Client: The target is a rhodanese-related sulfurtransferase from the Burkholderia cepacia complex: MTDPLTALQRWYASRCNGVWEHAHGIEIANIDNPGWRVKIDGASDGKPLDLHVERDEMDWISIRATDTAFAGYGGPGNLPELLALAADWIKEA

The starting nanobody, numbered sequentially along its chain, is: QVQLQESGGGLVQPGGSLRLSCAASGFTFSSYSMYWVRQAPEKGLEWVSTISNNGNLAYYKDSVKGRFTVSRDNAKNTLYLQMNSLKPEDAAQYYCAKNTDTHPYFPVESLSRGQGTQVTVSS

Backbone model:
Amino acid sequence: MTDPLTALQRWYASRCNGVWEHAHGIEIANIDNPGWRVKIDGASDGKPLDLHVERDEMDWISIRATDTAFAGYGGPGNLPELLALAADWIKEA
Amino acid sequence: QVQLQESGGGLVQPGGSLRLSCAASGFTFSSYSMYWVRQAPEKGLEWVSTISNNGNLAYYKDSVKGRFTVSRDNAKNTLYLQMNSLKPEDAAQYYCAKNTDTHPYFPVESLSRGQGTQVTVSS
């Protein structure tokens, strides 16, 4: 079973061709809410997704994905959950 | 012009079941995740369940897992909550709510919601 981080890394590496990676890829950063942002650009066959779950002020996720891009946000402890959802999303791309 | 109308509440004994419905109009229902939230007297709003726009992902508050099932019928613009094995602590006004278009974070208190339907559990 491939963990989400390894799956995301493999996907990124498989898309690199000397041109694509200059404008596309994966970004993981903190946000001032506080929390995390996980963004993916440059996929081609992703399933559109709209999802929001708020368990607590500090335990939440919010995802908007199209067929080509994933934008996920969450609270300070939600990075593993965001990465798992992102990895699931790219499996179909 | 978002409109959400909950129904299906009532009085049941502990261990009983109810099925709540939420009729939605005024927006493209299949594009939004939907929520069930509830409020007991003198309590704040409490998140109960979320279902993704396409119905493929469902999440539950720990205290209702295994007893409640959220579902949606996008052809009918309707959200459902099947509540089994009801407990006195489940008694509350239940609301459906829609995800927002804009902000990446928002508390459940800021969601658009309907008028609610009352669930009462008594022996």

All structures here are computed, so every effect on binding is a prediction, not a measurement.

Might the binder mutant S33->N + F106->E be expected to bind more poorly?

Consultant: Yes, far poorer binding is expected. Binder S33, in CDR1, hydrogen-bonds to target D50 and the backbone of target H52, while binder F106, in CDR3, rests against that histidine. The mutant has no reliable bound structure, and neither substitution can be singled out. The starting design remains the incumbent.

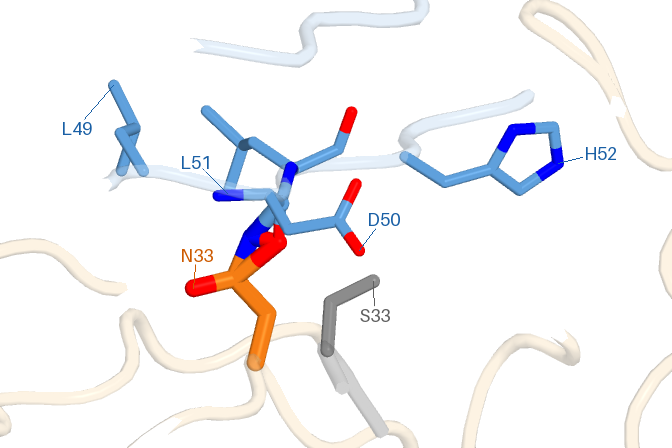
S33->N, with the old side chain in gray, the new one in orange, and target L49, D50, L51 and H52 in blue. The close-ups each come from a single predicted structure, whose polar contacts are dashed; the text goes by what most predictions agree on, which may be fewer bonds.

Client: Imagine a binder differing from the incumbent only by S52->N + P104->V. How would its affinity compare?

Consultant: Its predicted affinity is much lower, so it is dropped. Binder S52, in CDR2, only grazes target L49, D50 and L51. Binder P104 lies against target Y73 and makes a backbone hydrogen bond to target S62. Valine may loosen CDR3, or asparagine may lack room, but the mutant's placement is too uncertain to tell.

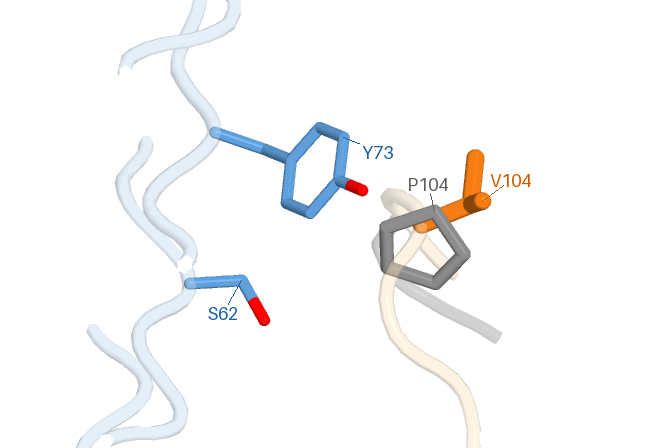
P104->V beside target S62 and Y73.

Client: What does S33->R do to affinity?

Consultant: It sharply reduces predicted affinity, and the incumbent stays. The serine sits close against target D50, L51 and H52, and no convincing complex emerges with arginine. A positive charge might seem to suit the aspartate, but such a long side chain probably does not fit.

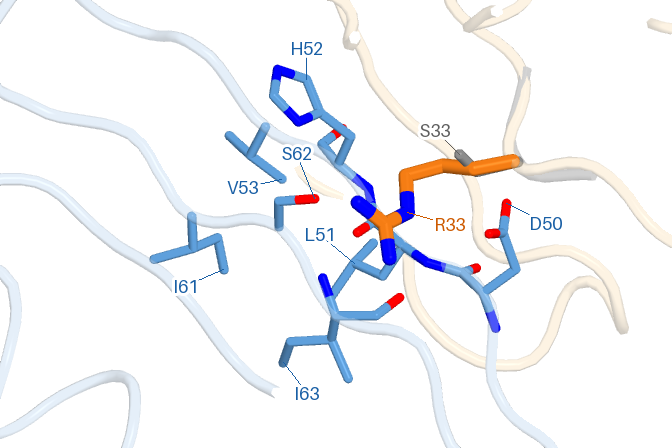
S33->R laid onto the earlier design's pose, among target D50 to V53 and I61 to I63.

Client: Might T102->E + P107->R weaken binding?

Consultant: No, it is predicted to bind far better. In CDR3, binder P107 hardly reaches target E54, whereas R107 forms a salt bridge with it. Binder T102 has no lasting contact, and E102 just brushes target R64. Both new charges meet opposite ones, and the salt bridge is a plausible contributor, though its effect is not isolated. Both substitutions enter the incumbent.

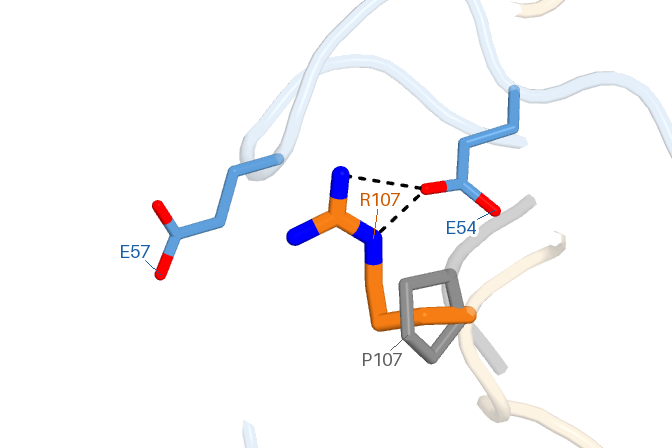
P107->R with target E54 and E57.

Client: Suppose the only change to this new incumbent is F106->N. How does affinity compare?

Consultant: It is predicted to be lower, so the mutant is set aside. The phenylalanine packs against target H52, while asparagine only skims target H52 and E54. In these surroundings, the smaller polar group seems to give up ring contact without compensation.

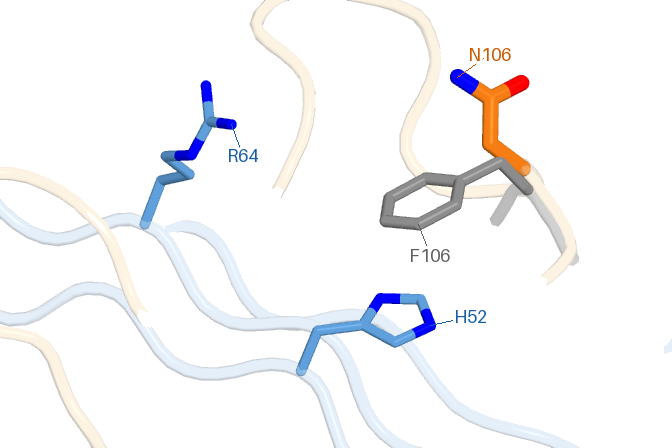
F106->N near target H52 and R64.

Client: What is the effect of S52->V + Y105->D?

Consultant: Modelled affinity falls steeply, and neither is kept. Binder S52 makes only glancing contacts, but binder Y105 leans on target I31, N33 and W60. A short, charged aspartate would plausibly suit that partly nonpolar patch badly. The mutant has no dependable pose, however, and the valine may share the blame.

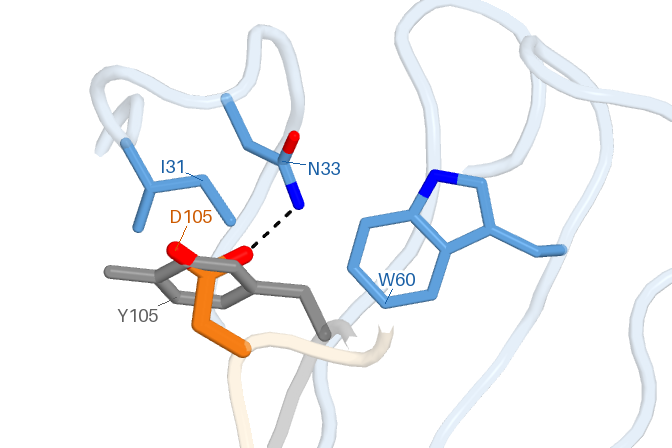
Y105->D with target I31, N33 and W60.

Client: Should I expect poorer binding from N99->M + T100->A?

Consultant: Yes, much poorer binding is predicted, and the incumbent holds. Binder N99 hydrogen-bonds to target D50, whereas methionine lies against target H52 instead. The backbone bond from binder position 100 to target R64 survives with alanine. Elsewhere, binder F106 gains contact with target E54, and binder L57 loses target L49. Depriving the aspartate of a polar partner may be the main cost, but the substitutions are not separated.

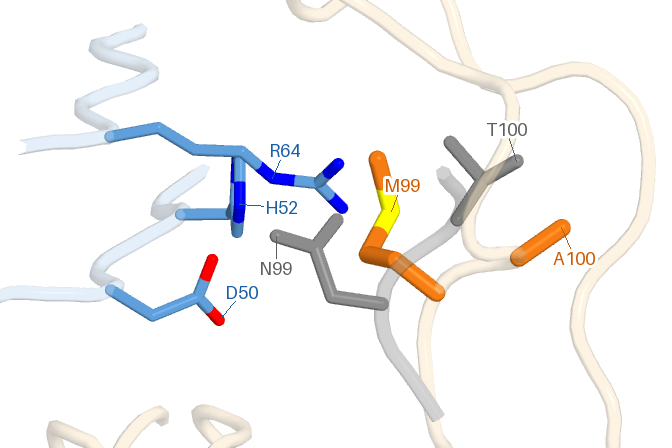
N99->M + T100->A with target D50, H52 and R64.

Client: Picture the incumbent with just D101->P. Where does its affinity stand?

Consultant: Far lower, by prediction, so the incumbent is unchanged. Binder D101 touches target R64 only lightly, and the mutant cannot be placed with confidence. The contacts do not explain so large a loss, though proline might constrain this version of CDR3 unfavorably.

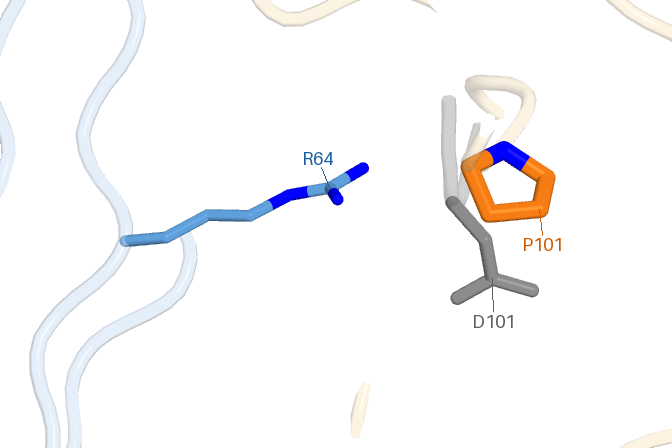
D101->P beside target R64.

Client: What does N53->Y do?

Consultant: It greatly reduces computed affinity and is discarded. Binder N53, in CDR2, nestles against target L49 and D50 and hydrogen-bonds to the aspartate's backbone, partly through its own main chain. No trustworthy complex is found with tyrosine, whose ring may be too bulky for this close approach.

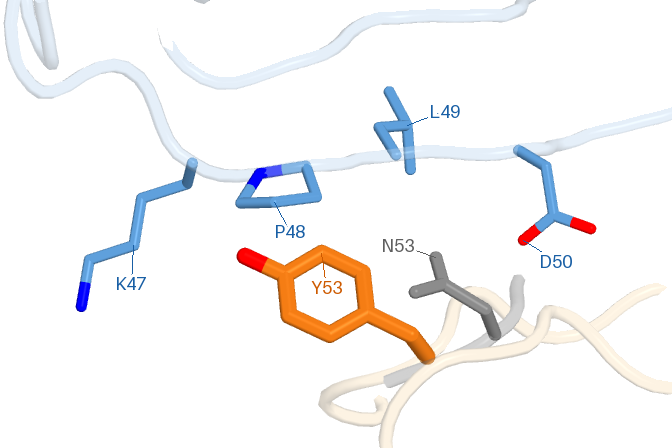
N53->Y with target K47, P48, L49 and D50.

Client: Might the Y35->I mutant bind more poorly?

Consultant: No, it is expected to bind better, and I35 joins the incumbent. Both side chains at this CDR1 position pack against target H52. Binder N53 gains a hydrogen bond to the backbone of target P48, while binder S33 loses one of its bonds to target D50. The smaller hydrophobic residue may let the loops settle a little differently.

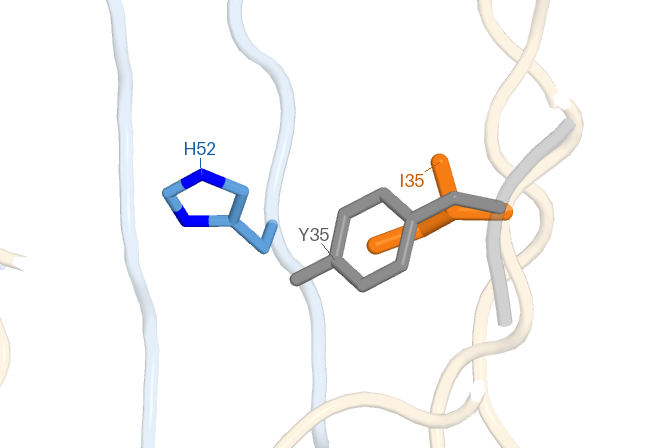
Y35->I next to target H52.

Client: Imagine adding only S33->K + N56->K. How would affinity compare?

Consultant: Much lower affinity is predicted, with no clear binding arrangement, so neither carries forward. Binder N56 has no stable contact, whereas binder S33 is tucked against target D50 and L51. Crowding at position 33 would agree with the arginine result, although the second lysine could also matter.

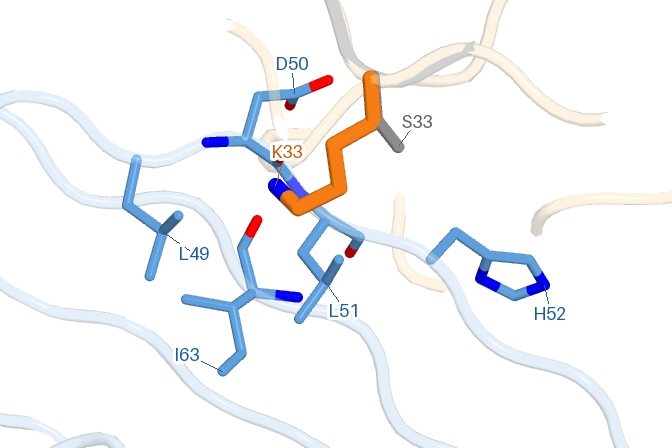
S33->K laid onto the earlier design's pose, with target L49 to H52 and I63.

Client: What happens to affinity with T50->Y + P104->G?

Consultant: It drops heavily in the prediction, and the incumbent stands. Binder T50, in CDR2, hydrogen-bonds to the backbone of target H52 and touches target V53, while binder P104 meets target Y73. The mutant's pose is unresolved. Tyrosine could crowd the target strand, and glycine could make CDR3 too flexible.

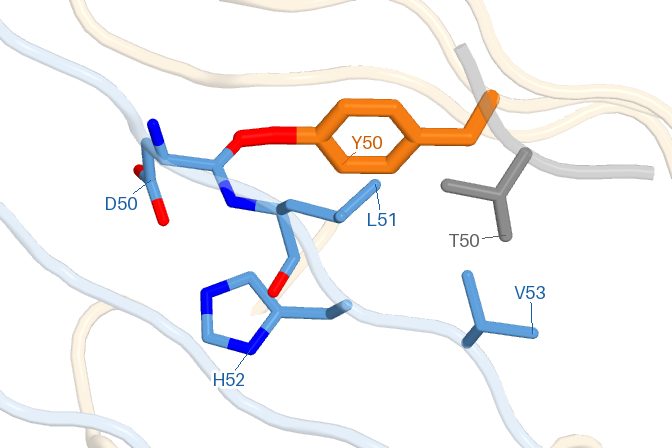
T50->Y with target D50, L51, H52 and V53.

Client: Is N53->S + R107->H likely to bind less well?

Consultant: Yes, weaker binding is expected, so the pair is left out. Serine at binder position 53 keeps the bonds to target D50 but loses target P48 and L49. Histidine at 107 offers target E54 a hydrogen bond in place of the salt bridge. Either loss could account for the result, despite binder S33 gaining a bond to the backbone of target H52.

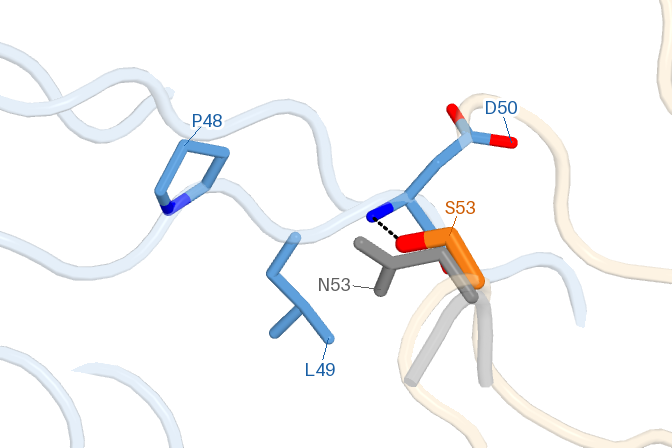
N53->S with target P48, L49 and D50.

Client: Take a version differing only by Y32->K + Y59->L. How does it compare?

Consultant: Its modelled affinity is far lower, and it is not retained. Binder Y32 scarcely meets target D50, whereas K32 forms a salt bridge there but also approaches the like charge of target R64. Binder L59 touches target L51 and V53, as the tyrosine does, and binder S33 regains a bond to target D50. Repulsion or the loss of aromatic surface may outweigh the new bonds.

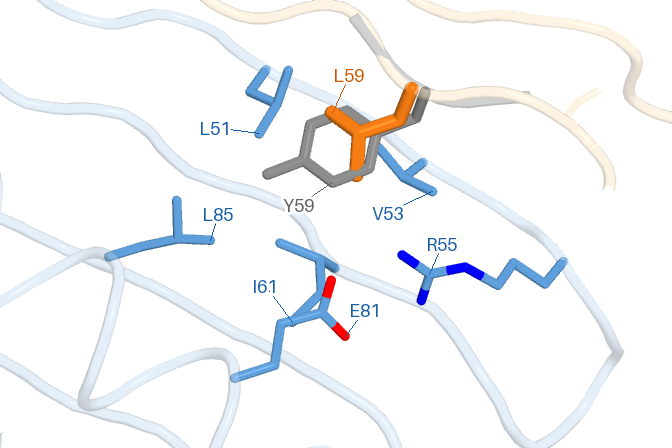
Y59->L with target L51, V53, R55, I61, E81 and L85.

Client: What does N53->I + V108->I do to affinity?

Consultant: It is predicted to reduce it severely, leaving no credible pose, and the incumbent stays. Binder N53 bonds to the backbone of target P48 and D50, and binder V108 holds target E54 through packing and a backbone hydrogen bond. Isoleucine removes a polar amide at one site and adds bulk at the other, and either might disrupt the fit.

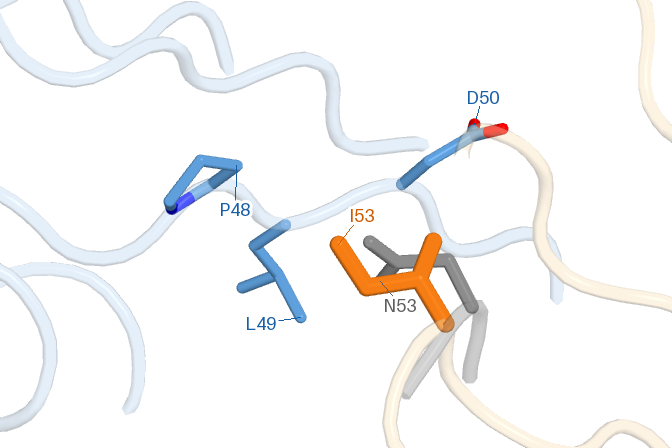
N53->I beside target P48, L49 and D50.

Client: Might D101->P + F106->N be expected to bind more poorly?

Consultant: No, better binding is predicted, and both enter the incumbent. Binder P101 packs against target D50 and R64, where D101 only grazes the arginine. Binder N106 trades packing on target H52 for faint contact with target H52 and E54. The backbone bond to target R64 passes from binder T100 to binder S31, and binder P104 regains its bond to target S62.

Each substitution is unfavorable alone in the earlier design carrying Y35. Together they may reshape CDR3, or I35 may change what the loop tolerates.

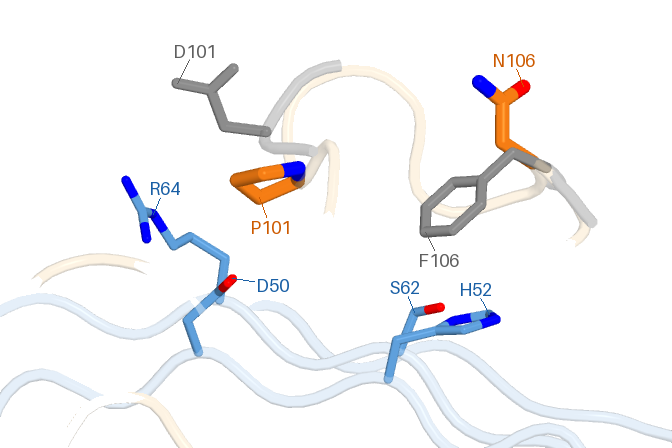
D101->P + F106->N with target D50, H52, S62 and R64.

Client: Imagine this incumbent with S33->N alone. How would its affinity compare?

Consultant: Far lower affinity is expected, so serine stays. It packs against target D50 and L51 and bonds to the backbone of target H52, while the mutant yields no reliable complex. Even a modestly larger polar side chain appears to be too much here.

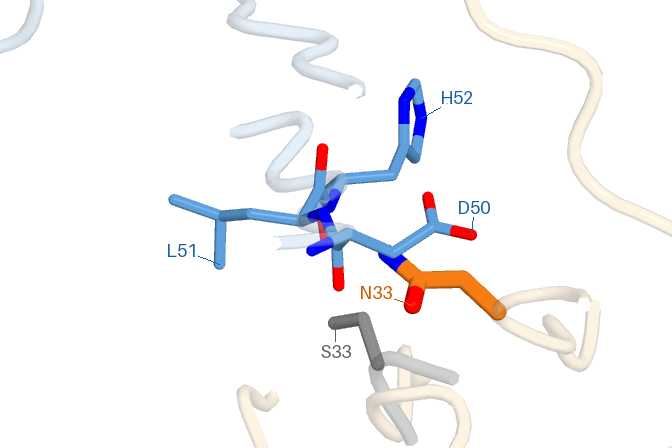
S33->N with target D50, L51 and H52.

Client: Which design is best overall?

Consultant: The one carrying Y35->I + D101->P + T102->E + F106->N + P107->R. Its interface is confidently modelled, and it is predicted to bind far better than the start: QVQLQESGGGLVQPGGSLRLSCAASGFTFSSYSMIWVRQAPEKGLEWVSTISNNGNLAYYKDSVKGRFTVSRDNAKNTLYLQMNSLKPEDAAQYYCAKNTPEHPYNRVESLSRGQGTQVTVSS

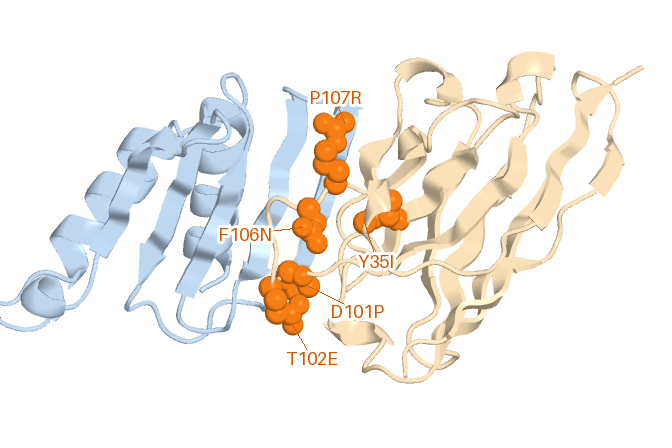
The whole final complex, with the target in pale blue, the binder in pale orange, and side chains that differ from the start as orange spheres.

Client: What does this target want from a binder?

Consultant: The predictions favor a close fit along the target strand from L49 to R55. On the binder, that means small hydroxyl side chains at S33 and T50 to reach the backbone of target H52, and asparagines at 53 and 99 to engage target D50. Hydrophobic packing comes from binder W47 and Y59 around target V53, and from binder I35, preferred over tyrosine, against target H52.

In CDR3, they favor R107 pairing with target E54, introduced alongside an acidic E102, with binder V108 adding a backbone bond to the same target glutamate. Binder P104 and Y105 cover target Y73, and the latter also reaches target I31. Binder P101 and N106 are supported only as a pair, with I35 present.

The predictions argue against larger residues at binder position 33 and a bulky ring at 53. Less certainly, because the evidence comes from paired substitutions, they discourage bulk at 50, losing the amide at 99, replacing P104, and removing the tyrosines at 32, 59 or 105.